The binder covered a surface of the PTS mannose transporter subunit IIAB from Leptotrichiaceae where a largely hydrophobic helix and a neighbouring loop lie beside a cluster of histidines and charged residues. All structures and outcomes described here were computed, and none was measured in an assay.

Target sequence, possibly a single domain of the protein: MKTENNINLGKVIKLNLIKSHTEAADKKDIITQLTDLLYREKCISEKESFINDVFLREEEGSTGLSQGIAIPHGKSKSVKKTSIAIATLKNQIFWEEPDEHVEVVILFAVQDKDVETTHILLLQQVAIMLADEEFIDSIKKSKTKNEIYSLFVNRKNFKED

Starting binder, a 76-residue minibinder: MDFEKFLREFVASLQDKKKIYKSKVNNTDSKIEHALFFQDFQEDLLIIWLKYALKIPKNDKLKQKLLEIIYEEERS

Computed backbone of the complex, before any changes:
Amino acid sequence: MKTENNINLGKVIKLNLIKSHTEAADKKDIITQLTDLLYREKCISEKESFINDVFLREEEGSTGLSQGIAIPHGKSKSVKKTSIAIATLKNQIFWEEPDEHVEVVILFAVQDKDVETTHILLLQQVAIMLADEEFIDSIKKSKTKNEIYSLFVNRKNFKED
Amino acid sequence: MDFEKFLREFVASLQDKKKIYKSKVNNTDSKIEHALFFQDFQEDLLIIWLKYALKIPKNDKLKQKLLEIIYEEERS
């Protein structure tokens, strides 16, 4: 059963949680960079523990998608406030065998003991946006974190062709 | 698109997650932990769905049907 739940992305995505056109050597590097943002914004209480939880989840199944997108998540005791950190990369980086490469990373920081369905509804909303290939293209063309923020928070309803 | 290969891989991915979910549930009697494991399972299924939906060509009827299902679940 799906409940009515309005997830305001403006409550989970902030300008200071976005990096645009950044460089990363690999998957761990970009997850670390985004974790640093979450820590600076007090969304998480402990960086190393959170990074470990993200990788534990990735071991259960890569979150790399086609079209250069990854949606890693850390469900962790260290998360104080459910948040989303976003990066676009100057260059694609290797994500997972055999040939997943990504240039957009959307990292979910999720509270560990949340038995409510709020977090799944947030993932559903982002997933619906990512199913729109024009939305993906817009993210990739974005040059500033303000542009990325507006795409996620101020997105108008988009109809299929 | 090789529709049979697509479906076999999609179903195999779902079955792998179901196996993990059942294993975690079988290792504890805690109802709270069962609810958390089910939430994780739901998330895994959604990610698998999105992965395979993005592999379908833009103008294929299957892609539109998969997206409609996601929209219906969000609304209900």

The binder's second helix made most of the starting contacts, with support from its third. Each mutant was built on the best design so far, called the working design, and compared with it.

The first mutant carried I70V, in the third helix, where isoleucine rested against target Ile128. The change was expected to help, and the mutant became the working design. Valine kept that contact, while binder Trp49 gained target Ala131 and binder Leu54 gained Ala131 and Ile136. The smaller side chain may have let the second helix settle closer.

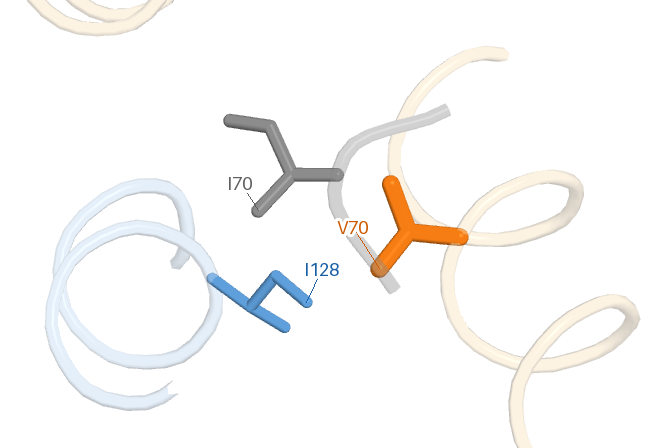
I70V beside target Ile128, with the old side chain in gray, the new one in orange and target residues in blue. These views use one predicted model apiece and draw its polar contacts as dashes; only those that persist from model to model count as bonds in the text.

D60E and Y71L were made together in the third helix. Asp60 had no stable partner, and Tyr71 hydrogen-bonded to target Asp132. This pair was expected to help greatly, and both changes were carried forward. Leu71 made no lasting contact, and the binder's new Glu60 lay near the like charge of target Glu133. However, binder Pro57 and Lys58 now engaged Glu133, and Lys63 bonded to the backbone of target Ala131, while a few contacts elsewhere lapsed. A shift in seating probably explained the gain, which could not be assigned to either change alone.

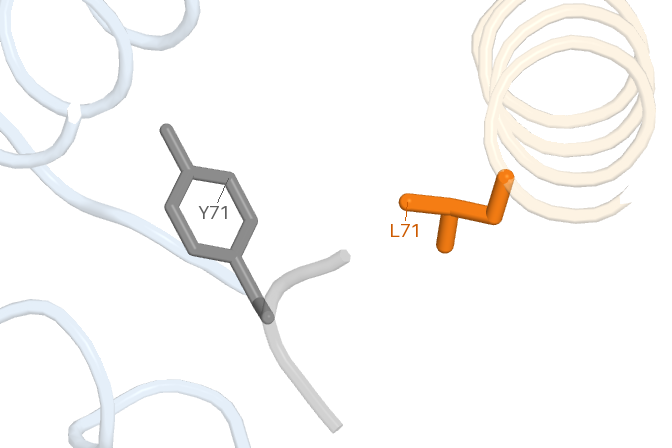
Y71L, with no target residue close enough to be drawn.

A35F enlarged a second-helix alanine that had no regular contact with the target. It was expected to make little difference and was not kept. The ring reached target Val115, but covering this loop residue apparently added little.

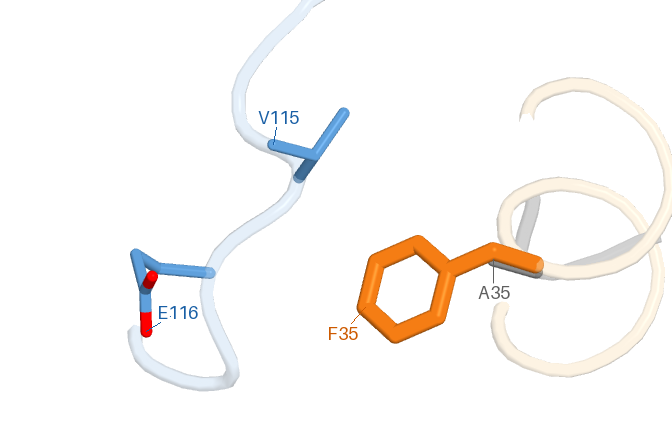
A35F with target Val115 and Glu116.

The next mutant combined L36K and Q42M in the second helix, where Leu36 lay against target Lys113 and Val115, and Gln42 against Ile120. Together they were expected to hurt, so the working design stood. Lys36 only grazed target Asp112, whereas Met42 stayed on Ile120. Binder Gln39 also lost its bond to the Glu116 backbone, and Leu46 left Ala127. Lost nonpolar packing at position 36 was a plausible cause, though it was not tested separately.

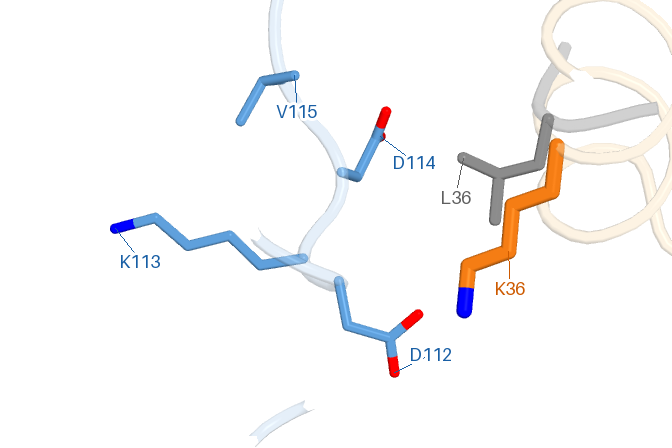
L36K with target Asp112, Lys113, Asp114 and Val115.

D44G altered a second-helix aspartate that formed a salt bridge with target Arg57. It came with K58M, at a loop lysine joined to target Glu133 by a backbone hydrogen bond. The combination was expected to hurt badly and was discarded. Neither new residue held a contact, and binder Pro57 came away from Glu133. Binder Glu43 took up Arg57, apparently without making good the loss. Glycine also tends to destabilize helices, which may have added to the cost.

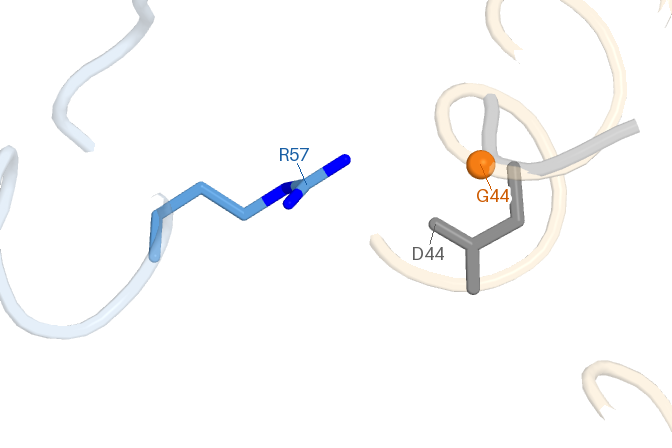
D44G with target Arg57.

Q39E and L54K both placed charges on the second helix. Gln39 had bonded to the backbone of target Val115 and Glu116 and leaned on His119, while Leu54 sat among Leu65, Ala131 and Ile136. These changes were expected to hurt severely and were dropped. The mutant could not be placed reliably on the target, so its contacts were unknown. Glutamate lacks glutamine's hydrogen-bond donor, and lysine is poorly suited to a hydrophobic site, so either could have been responsible.

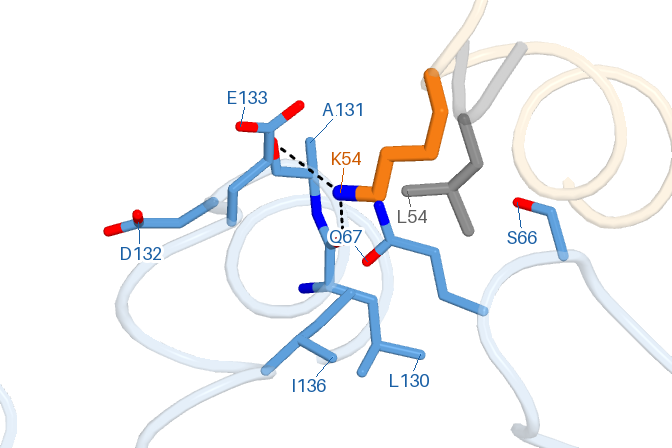
L54K with nearby target residues, including Leu130, Ala131 and Ile136.

K58G removed the side chain of the loop lysine that shared a backbone hydrogen bond with target Glu133. It was expected neither to help nor to hurt, and lysine was retained. Glycine merely brushed Glu133, suggesting that neither the bond nor the positive charge was essential.

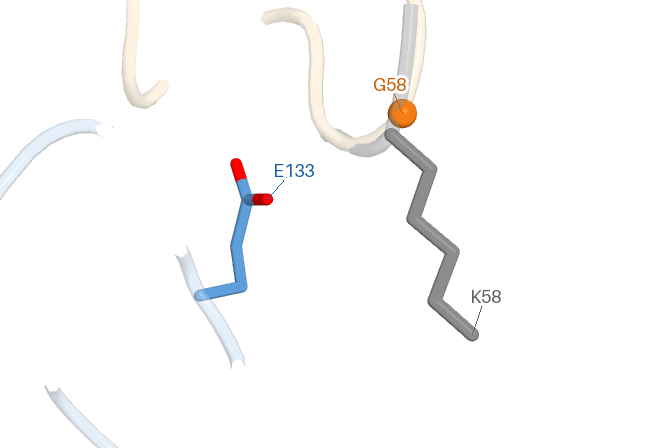
K58G with target Glu133.

W49F was paired with L71E. Trp49, in the second helix, covered target Ala127, Ile128 and Ala131, whereas Leu71 had no settled partner. The pair was expected to hurt a great deal and was rejected. No dependable binding arrangement emerged. The smaller ring may have covered the hydrophobic helix less well, or the new charge may have disturbed the binder's third helix.

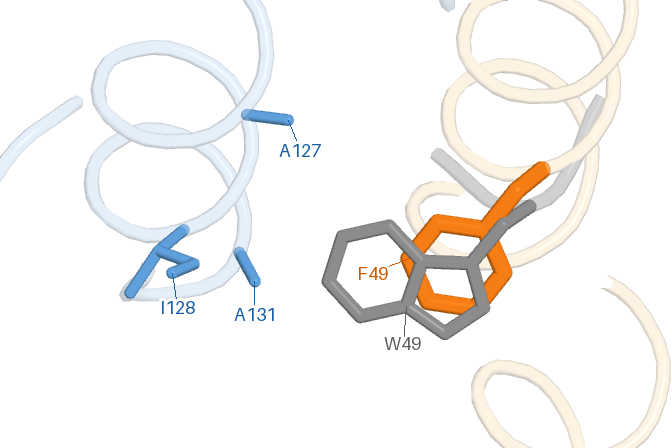
W49F with target Ala127, Ile128 and Ala131.

K63Y replaced a third-helix lysine that bonded to the backbone of target Ala131 and formed a salt bridge with Glu133. On its own, this change was expected to hurt badly, and it was not adopted. The mutant's position on the target was too uncertain to assign contacts. Lysine's flexible, positively charged tip probably served both the backbone carbonyl and the carboxylate in a way that a bulky, neutral ring could not.

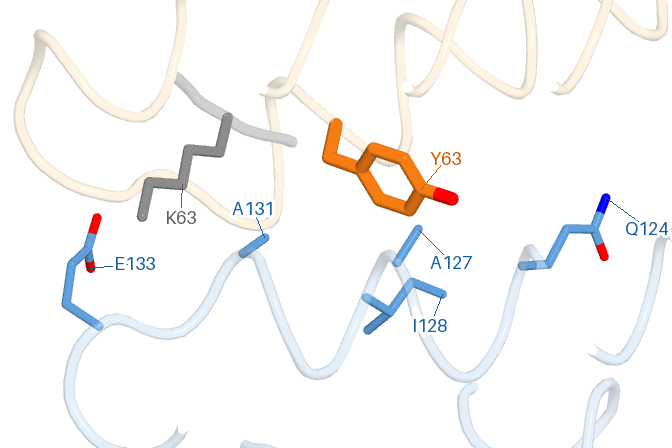
K63Y with nearby target residues, including Ile128, Ala131 and Glu133.

Another mutant carried K55H and E74M. Lys55, in the second helix, just grazed target Ser66, and Glu74, in the third, had no persistent contact in the working design. The changes were expected to help, and both entered the working design. His55 remained marginal, but Met74 settled on target Ile120. Binder Leu46 also reached Ile120 and Leu67 reached Ile128, although Lys17 and Gln39 gave up bonds to the target backbone. Fuller hydrophobic coverage was the likely benefit, but methionine was not tested alone.

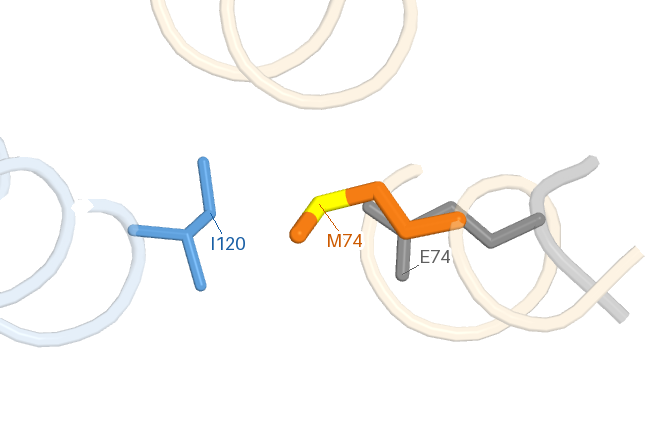
E74M with target Ile120.

K51Y changed a second-helix lysine that bonded to the backbone of target Ser62 and lay along Leu65. The mutant was expected to bind about as well as the working design, which stayed in place. Tyrosine kept the Leu65 contact without the hydrogen bond, so that bond appeared dispensable. On target Ile120, binder Glu43 gained a contact as Met74 lost one.

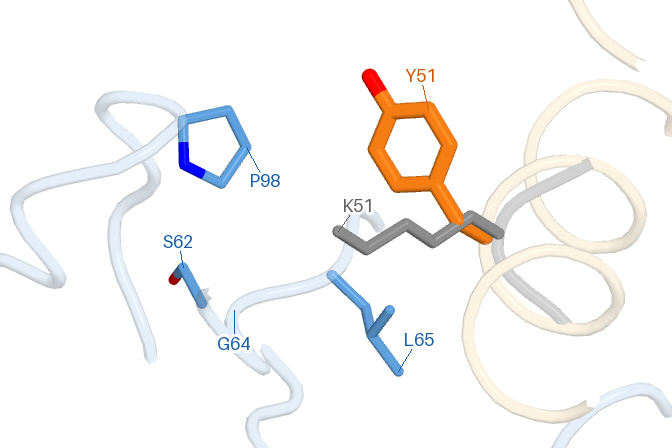
K51Y with target Ser62, Gly64, Leu65 and Pro98.

I32E was then combined with K58G. Ile32, in the second helix, had no regular partner, and Lys58 by now only skimmed target Glu133. No appreciable effect was expected, and neither change was kept. Glu32 scarcely reached target Lys113, and Gly58 remained at the fringe of Glu133. Binder Lys17 and Gln39 gained hydrogen bonds to the target's Glu60 backbone and Lys75, respectively, with no evident benefit.

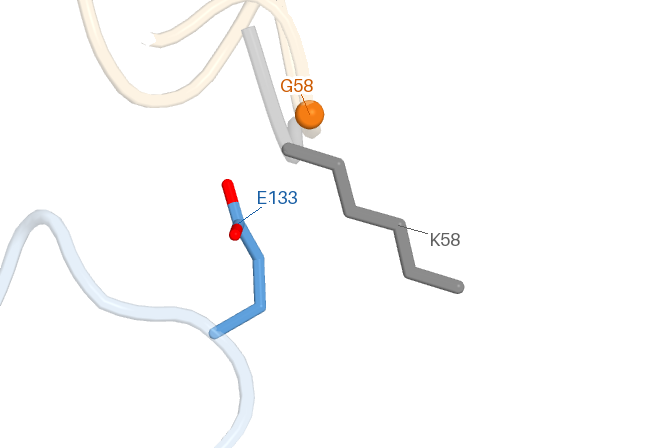
K58G with target Glu133.

L50I and M74N altered residues on the hydrophobic surface. Leu50, in the second helix, touched target Leu65, Ala127, Leu130 and Ala131, while Met74 rested on Ile120. A large loss was predicted, with the pair expected to hurt, and it was set aside. Ile50 no longer reached Ala131, and Asn74 made no lasting contact. Binder Leu46 left Ile120 and Leu54 left Leu65, despite some new contacts elsewhere. Isoleucine's branching near the backbone may have spoiled the fit, although the polar asparagine could have contributed.

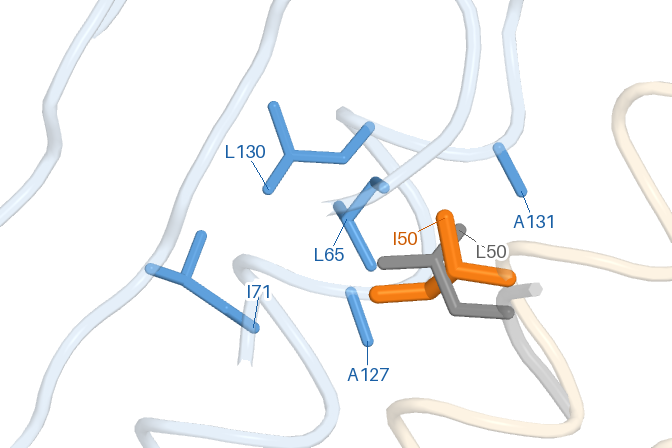
L50I with target Leu65, Ile71, Ala127, Leu130 and Ala131.

A35F returned alongside E68D, in the third helix, and neither original residue had a stable target contact. The effect was expected to be negligible, leaving the working design unchanged. Phe35 again met target Val115, Asp68 stayed clear, and binder Gln39 gained a bond to His119. As before, extra packing on Val115 seemed to offer little.

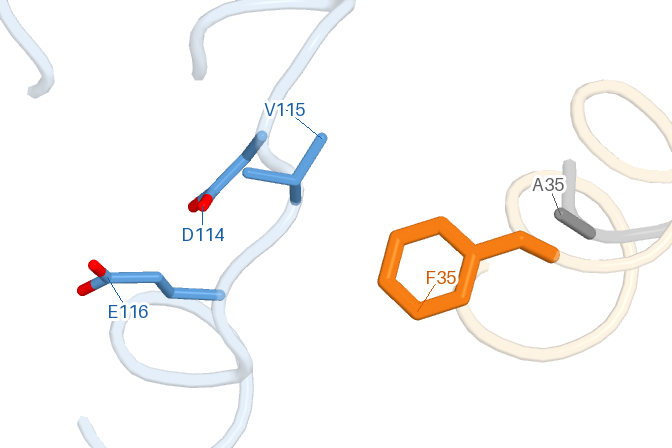
A35F with target Asp114, Val115 and Glu116.

K63Y was next combined with L71E. Lys63 still held the target's Ala131 backbone and Glu133, while Leu71 lightly touched Gln124. These changes were expected to hurt heavily and were discarded. Tyr63 only brushed Ala131, and Glu71 only brushed the target's Met1. Binder Trp49, Pro57 and Leu67 lost contact with Ala127, Glu133 and Ile128, respectively. Given its earlier effect alone, K63Y was probably sufficient to explain the result, leaving the role of L71E unresolved.

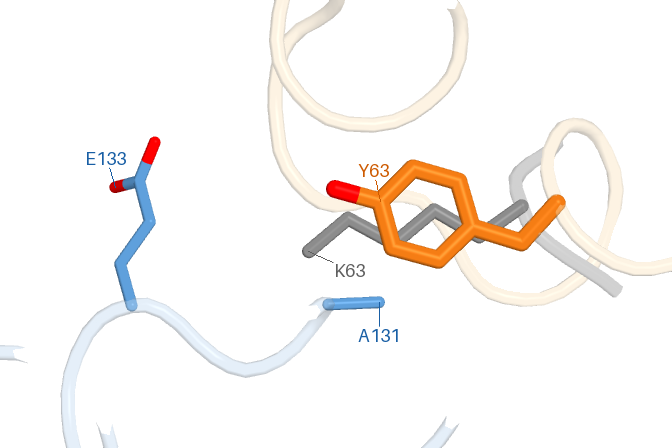
K63Y with target Ala131 and Glu133.

D40E lengthened a second-helix aspartate that formed salt bridges with target Arg57 and Lys75, met Arg57 through packing and a backbone hydrogen bond, and lay near target Glu60. Its partner, K58L, replaced the lysine skimming Glu133. The mutant was not kept, because the changes were expected to hurt greatly. Glu40 retained Lys75 but lost Arg57 and remained near the like charge of Glu60, suggesting that side-chain length mattered. Leu58 made no stable contact, and binder Pro57 left Glu133, as it had in the K58M mutant. A hydrophobic residue in this loop may therefore have shared the blame.

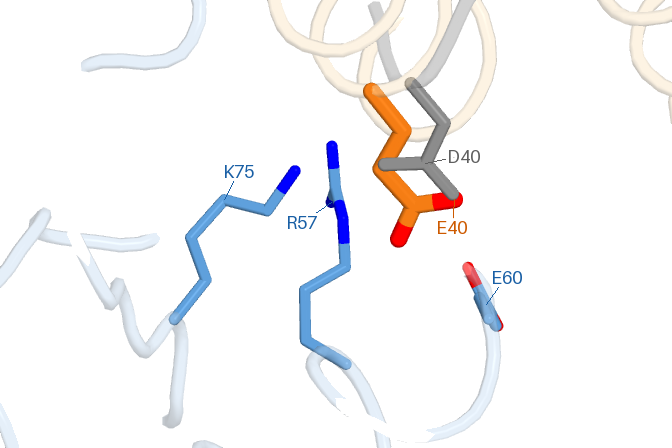
D40E with target Arg57, Glu60 and Lys75.

F3L changed a first-helix phenylalanine with no regular target contact. It was expected to leave binding much the same and was not carried forward. Leucine likewise stayed out of the interface and presumably preserved the fold.

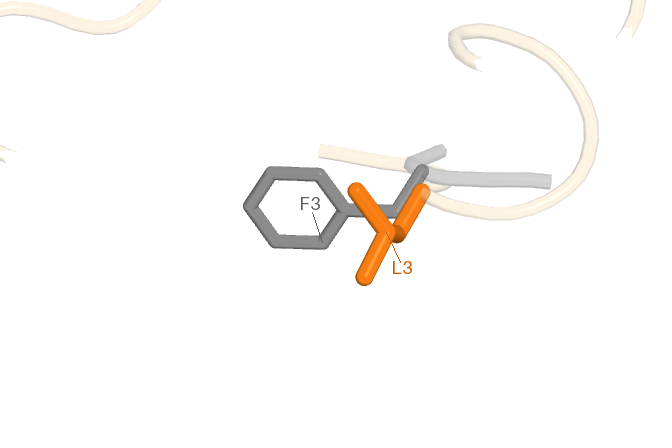
F3L, with no target residue close enough to be drawn.

The best design overall carried K55H, D60E, I70V, Y71L and E74M. Its interface was modelled with confidence, and it was predicted to bind far better than the starting binder.

Final sequence: MDFEKFLREFVASLQDKKKIYKSKVNNTDSKIEHALFFQDFQEDLLIIWLKYALHIPKNEKLKQKLLEIVLEEMRS

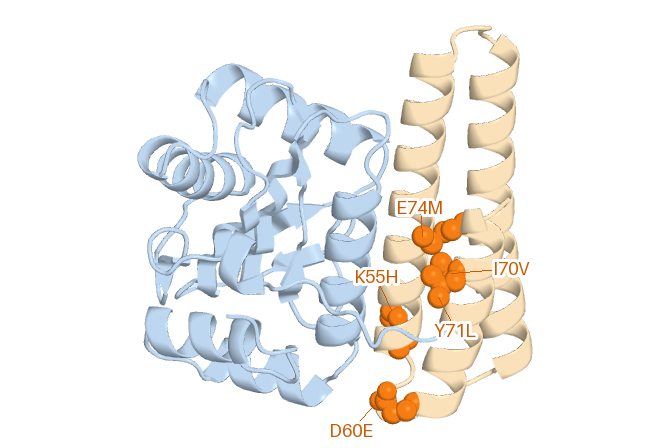
The final complex, with the target in pale blue, the binder in pale orange and side chains that differ from the start as orange spheres.

The predictions favored continuous hydrophobic coverage of the target helix from Ile120 to Ala131, together with Leu65. Binder Leu46, Trp49, Leu50 and Leu54 supplied the core, and Leu67 and Met74 extended it over Ile128 and Ile120. Valine was preferred to isoleucine at position 70, and the binder's Glu60 and Leu71 were favored as a pair. At one end of the core, the target called for lysine at position 63 to meet the Ala131 backbone and Glu133. At the other, it favored acidic Asp40, Glu43 and Asp44 against its Arg57 and Lys75, with Glu43 also bonding to His73 and His119, and neutral Gln39 bonding to the nearby backbone.

The clearest change to avoid was tyrosine at position 63. The predictions also disfavored, though only in paired changes, new charges at 36, 39, 54 or 71, a smaller ring at 49, isoleucine at 50, asparagine at 74, hydrophobic residues at 58, and lengthening Asp40 or removing the side chain of Asp44. Positions 3, 32, 35, 51 and 68 tolerated the substitutions tried, as position 58 did glycine, but offered no predicted gain.